User: The target is a VRR-NUC domain-containing protein from Pyramidobacter.

Target sequence: MLEKDLEKYFNAAAERKGYMSLKFVSPAWRGVPDRIVFGAGRCYLVEFKNGLEGRLSKLQEFMFWRFKIRGFPVTVLRTKEEVDLFVDGLSSVRLSASGDRVDP

Starting antibody Fv, with heavy (HC) and light (LC) chains each numbered sequentially: VH: EVQLVESGGGLVQPGGSLRLSCATSGYTYEFYIFHWMRQAPGKGLEWVAGIDAEFGLKSHNQRFMDRFTISVDKSTSTAYMQMNSLRAEDTAVYYCARRDFGDDEDEQTDDFVWGQGTLVTVSS VL: DIQMTQSPSSLSASVGDRVTITCRASQDIYSSLNWYQQKPGKAPKLLIYYGSKLASGVPSRFSGSGSGTDYTLTISSLQPEDFATYYCQQDYFAPLTFGQGTKVEIK

The predicted pose of the binder on its target:
Amino acid sequence: MLEKDLEKYFNAAAERKGYMSLKFVSPAWRGVPDRIVFGAGRCYLVEFKNGLEGRLSKLQEFMFWRFKIRGFPVTVLRTKEEVDLFVDGLSSVRLSASGDRVDP
Amino acid sequence: EVQLVESGGGLVQPGGSLRLSCATSGYTYEFYIFHWMRQAPGKGLEWVAGIDAEFGLKSHNQRFMDRFTISVDKSTSTAYMQMNSLRAEDTAVYYCARRDFGDDEDEQTDDFVWGQGTLVTVSS
Amino acid sequence: DIQMTQSPSSLSASVGDRVTITCRASQDIYSSLNWYQQKPGKAPKLLIYYGSKLASGVPSRFSGSGSGTDYTLTISSLQPEDFATYYCQQDYFAPLTFGQGTKVEIK
């Protein structure tokens, strides 16, 4: 499965749970993860790699450590099964008609 | 081959201070992270702190945050740990470990090197 | 903090045996898990990183598997030099944390 196909699969699954998945781009900083994902009052950082043999670049590993120590681990997803595990763990997003707090 | 040499351990009284050093020798990369780990006699491993060498961005185990401080001198590729208000339970072998990063996309993550350890004994 | 629990705490096995050590995380860590080997008086040595990837120079009899919260180190055919203590360690979230260790003794 190509990385782009895995990313598309992830985006569709996350959107079905009400999560907004955006391409993460930082012109000044190399090695940022592929996506920043928002929903249920939470923010997630996600990187996609091609199959079990896919590797992070050393710059990615270095940058991901910086996010990790700030409380934002980067989740690296290599397979459809890993995507399913991650998305199944997300809380569904819902809003009441009055805009009441969304439970995690 | 990259090698790490810890120094600064020794015998110290409770309440005392020590400064540990971790010097890198051999070939090194521009981007790297130092860690300090410790192992009390007969016990398991414990992470104490980490620092990236480029920006000095630190992460401390909250358990030790007020007493131990990691730092790095990028120009000498040397990491330090200042240890204050030492207690008997801080007796351990302290290891530094270093992970180097390069620009090459296919470089391996097995550039993770540990030093030999330095013994800190806190006893009267 | 993510707690890492290893099982068993110790084991005895014969040369040639298949040895399995398990590690459980208190929350999902998405394969951000390392395995180390430590011999008495020596620094730990990385065996497996990212759950299943073999570190350079490590014999192919070592393998890692698992996902989510449950991870396994397997030695397919135990050798005399494999007498050591093994640690799992998560690097998904700071602080980095280790399991309590598993001592492997040769019968």

Expert: All structures and outcomes here are computed predictions, unconfirmed by experiment.

User: What happens with HC Asp52 to Glu, Leu57 to Ala and Gln108 to Leu?

Expert: The variant ranks worse. Originally, HC Asp52 forms a salt bridge with target Arg66, HC Leu57 rests against target Ile69 and Arg70, and the HC Gln108 backbone hydrogen-bonds to target Lys58. The variant cannot be placed reliably, so the cause is unclear.

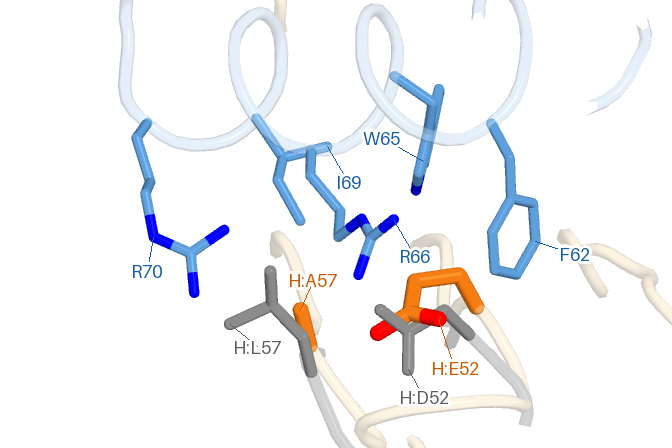
HC Asp52 to Glu and Leu57 to Ala near target Arg66 and Ile69, with old side chains gray, new ones orange and target residues blue. Only one of the repeated predictions is pictured each time, with dashes for its possible hydrogen bonds; a bond that most other predictions lack is treated as absent in the text.

User: And LC Lys53 to Arg?

Expert: Predicted affinity is about unchanged, so the parent stays. Arginine extends hydrogen bonding from the backbone of target Leu52 to Glu53 and Gly54, but repulsion from target Arg55 and Arg78 may cancel the gain.

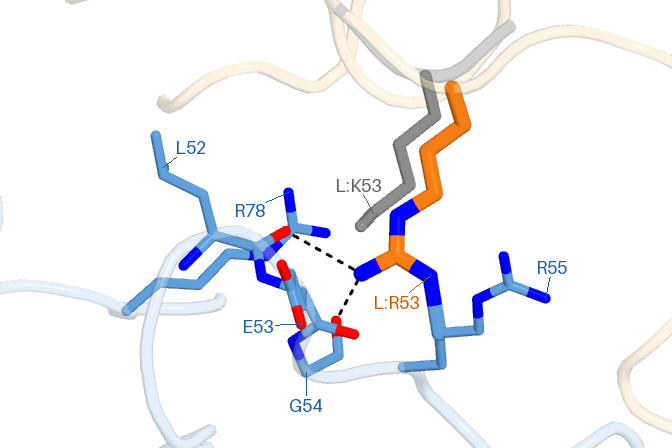
LC Lys53 to Arg beside target Leu52, Glu53, Arg55 and Arg78.

User: What about HC Gly50 to Tyr and Gly102 to Arg?

Expert: Predicted affinity falls sharply. These glycines graze target Trp65 and the Lys58–Leu59 pair, respectively. Large side chains may not fit, though there is no dependable pose to check.

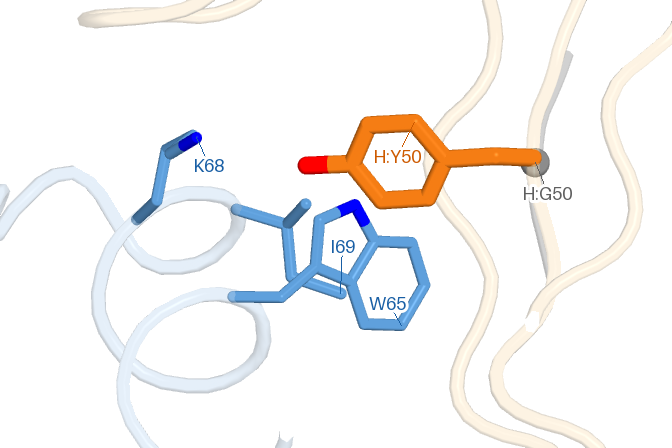
HC Gly50 to Tyr, laid onto the parent's pose, near target Trp65, Lys68 and Ile69.

User: How does HC Asp100 to Pro fare?

Expert: It ranks better and becomes the parent. The aspartate only brushes target Lys58, and proline makes no lasting contact. With gains and losses elsewhere, contacts offer no clear explanation; proline may stiffen CDR-H3 favorably.

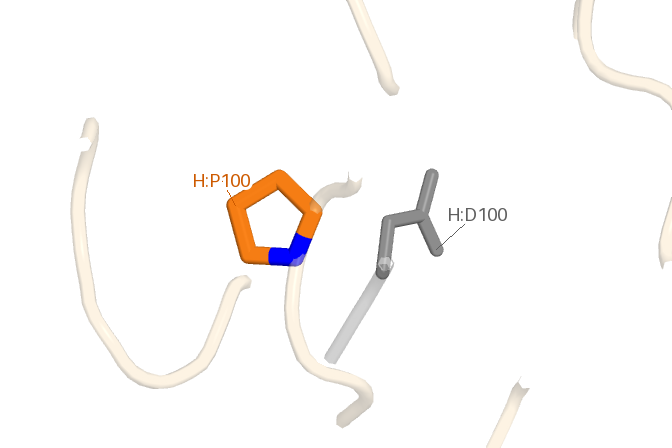
HC Asp100 to Pro, with the old binder laid onto the new pose.

User: What about HC Asp52 to Glu and Ala53 to Ser, with LC Lys53 to Arg?

Expert: Predicted affinity rises, and all three carry forward. The longer HC Glu52 keeps the bridge to target Arg66 and adds packing against it and target Trp65. HC Ser53 skims target Phe62, and LC Arg53 lies against target Arg55. Glutamate's reach may help, but its contribution is not isolated.

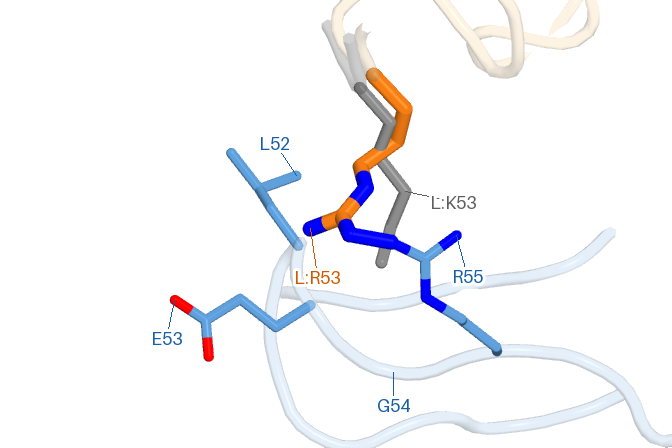
LC Lys53 to Arg near target Leu52 through Arg55.

User: And HC Glu54 to Ile?

Expert: This underperforms in silico. Isoleucine still touches target Phe62 but cannot keep the salt bridge to target Arg66, which probably explains the drop.

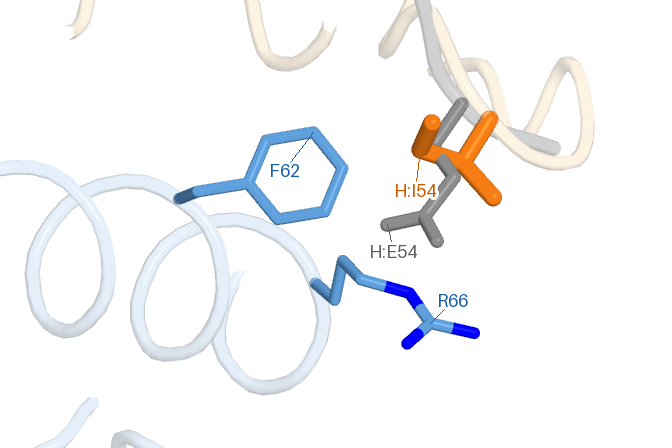
HC Glu54 to Ile beside target Phe62 and Arg66.

User: What follows from HC Arg99 to Lys, with LC Tyr92 to Ala and Phe93 to Asn?

Expert: The variant ranks far worse, with no reliable pose. In the parent, HC Arg99 pairs with target Glu61, both LC rings cover target Pro73, and LC Tyr92 hydrogen-bonds to target Thr75. Losing the rings plausibly matters, though lysine may also pair less well.

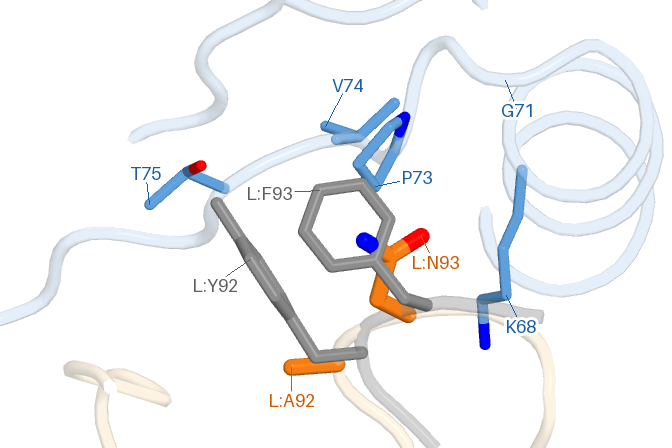
LC Tyr92 to Ala and Phe93 to Asn near target Pro73 and Thr75.

User: How about HC Phe55 to Glu and Lys58 to Thr?

Expert: The pair is expected to enhance affinity and is kept. HC position 55 trades packing against target Trp29 and Arg66 for a salt bridge with that arginine, while HC Glu54 loses its own bridge. HC position 58 stays marginal to target Ile69, so the new acid seems the likelier contributor.

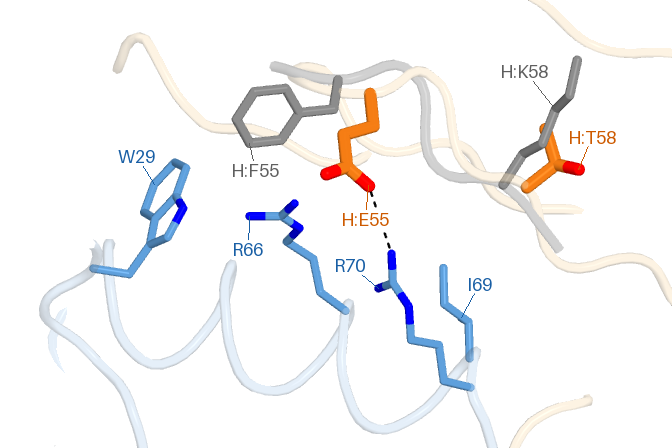
HC Phe55 to Glu and Lys58 to Thr near target Trp29, Arg66 and Ile69.

User: And HC Tyr29 to Ser and Gly56 to Asp, with LC Gly51 to Ala?

Expert: It ranks about level, and the parent stays. HC position 29 loses its contact with target Lys58, suggesting that contact is dispensable. The other two positions make no steady target contact before or after.

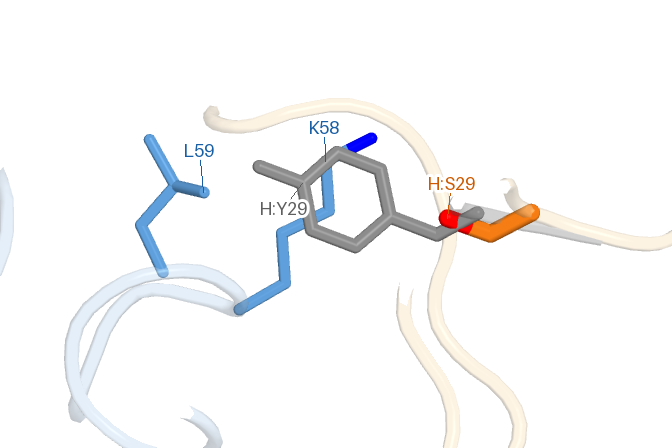
HC Tyr29 to Ser near target Lys58 and Leu59.

User: What about LC Tyr50 to Val and Tyr92 to Val?

Expert: Predicted affinity falls steeply. LC Tyr50 lies against target Leu56, and LC Tyr92 against target Pro73 and Thr75. Valine is shorter and lacks a hydroxyl, so it may lose these contacts, although the variant's placement is uncertain.

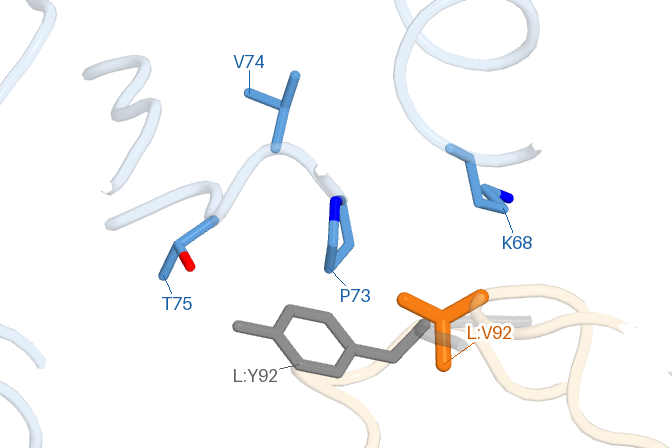
LC Tyr92 to Val near target Pro73 and Thr75.

User: And LC Arg53 to Phe with Tyr92 to Arg?

Expert: This ranks far worse. LC Phe53 gives up a hydrogen bond to the target Leu52 backbone for packing against target Leu52 and Arg78. LC Arg92 keeps tyrosine's partners and adds a hydrogen bond to the target Val74 backbone. These contacts do not explain so large a drop.

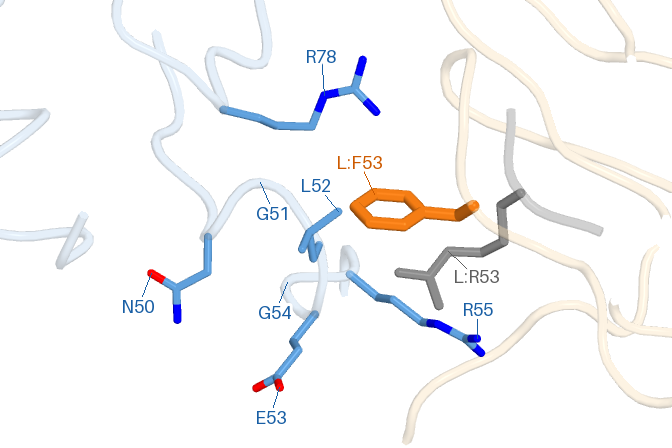
LC Arg53 to Phe near target Leu52, Arg55 and Arg78.

User: What about HC Phe31 to Val, with LC Tyr30 to Val and Arg53 to Asp?

Expert: They are expected to reduce affinity greatly, and no trustworthy pose emerges. In the parent, HC Phe31 contacts target Trp29, Leu59 and Phe62, while LC Tyr30 covers target Thr75, Leu85 and Phe86. Valines may underfill these largely hydrophobic patches, and aspartate may forfeit arginine's hydrogen bond to target Leu52.

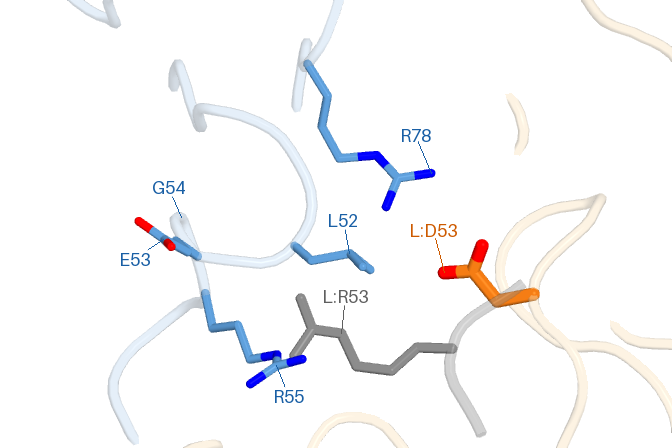
LC Arg53 to Asp near target Leu52, Glu53 and Arg55.

User: How do HC Tyr32 to Leu and Ile33 to Gly fare?

Expert: They underperform severely in silico. HC Tyr32 only grazes target Phe62, whereas HC Ile33 nestles against target Phe62 and Trp65. Removing that hydrophobic side chain is the likelier cause, though the new pose is unresolved.

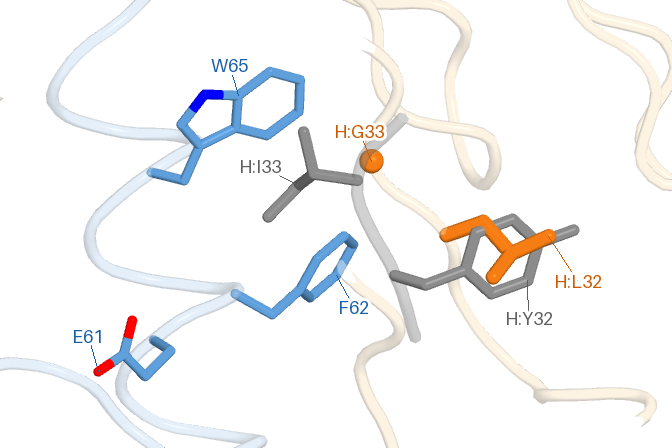
HC Tyr32 to Leu and Ile33 to Gly near target Glu61, Phe62 and Trp65.

User: And HC Leu57 to Met?

Expert: Predicted affinity falls. Contact shifts from target Ile69 to Arg70, and some packing elsewhere against target Trp29, Lys58 and Trp65 disappears. Branched leucine may seat this helix better than flexible methionine.

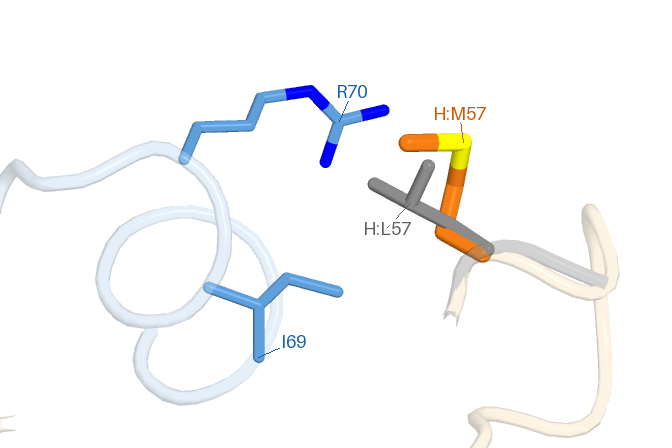
HC Leu57 to Met beside target Ile69 and Arg70.

User: What about HC Glu54 to Ile, with LC Ser31 to Arg and Tyr49 to Leu?

Expert: The variant outperforms the parent in silico and is kept. LC Arg31 exchanges serine's hydrogen bonds to target Arg78 and Glu82 for a salt bridge with Glu82 and packing against target Leu52. Framework position LC 49 loses a faint contact with target Arg55. HC Ile54 touches target Trp29 as well as Phe62. Unlike earlier, the glutamate it replaces has no salt bridge to lose, which may make isoleucine acceptable now. No replacement can take sole credit.

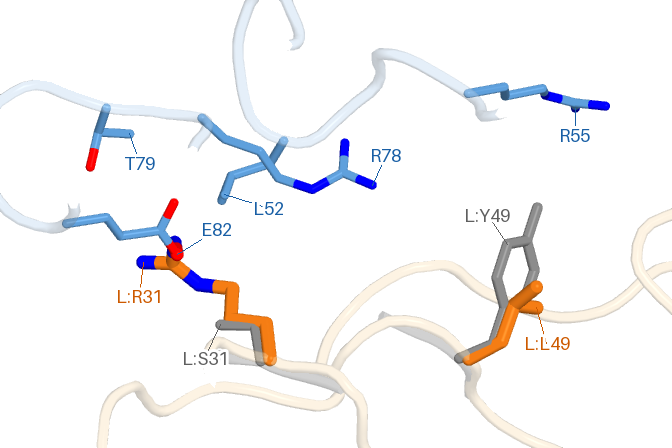
LC Ser31 to Arg and Tyr49 to Leu near target Leu52, Arg55 and Glu82.

User: Which design is best overall?

Expert: That last variant, which ranks far better than the start and has a confidently predicted interface. It carries HC Glu52, Ser53, Ile54, Glu55, Thr58 and Pro100, plus LC Arg31, Leu49 and Arg53.

Final sequence: VH: EVQLVESGGGLVQPGGSLRLSCATSGYTYEFYIFHWMRQAPGKGLEWVAGIESIEGLTSHNQRFMDRFTISVDKSTSTAYMQMNSLRAEDTAVYYCARRPFGDDEDEQTDDFVWGQGTLVTVSS VL: DIQMTQSPSSLSASVGDRVTITCRASQDIYRSLNWYQQKPGKAPKLLILYGSRLASGVPSRFSGSGSGTDYTLTISSLQPEDFATYYCQQDYFAPLTFGQGTKVEIK

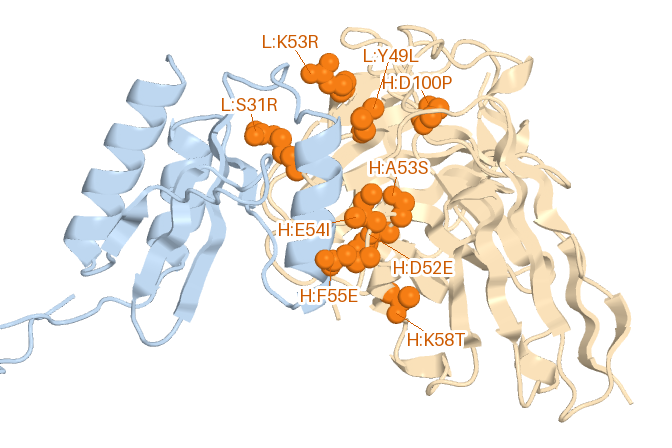
The final complex, with the target pale blue, the binder pale orange and replaced side chains as orange spheres.

User: What does this target want from a binder?

Expert: The predictions favor hydrophobic cover around target Phe62 and Trp65 from HC Phe31 and Ile33, and aromatic rings at LC 30, 92 and 93 over target Pro73, Thr75, Leu85 and Phe86. Complementary charges surround these patches: HC Glu52 and Glu55 for target Arg66, HC Arg99 for target Glu61, and LC Arg31 for target Glu82. Single replacements support proline at HC 100 and leucine over methionine at HC 57.

They disfavor removing a salt bridge to target Arg66 without compensation. Judging from combined replacements, they also disfavor bulky residues at HC Gly50 and Gly102, and shrinking HC Ile33, LC Tyr50 or the rings covering those patches.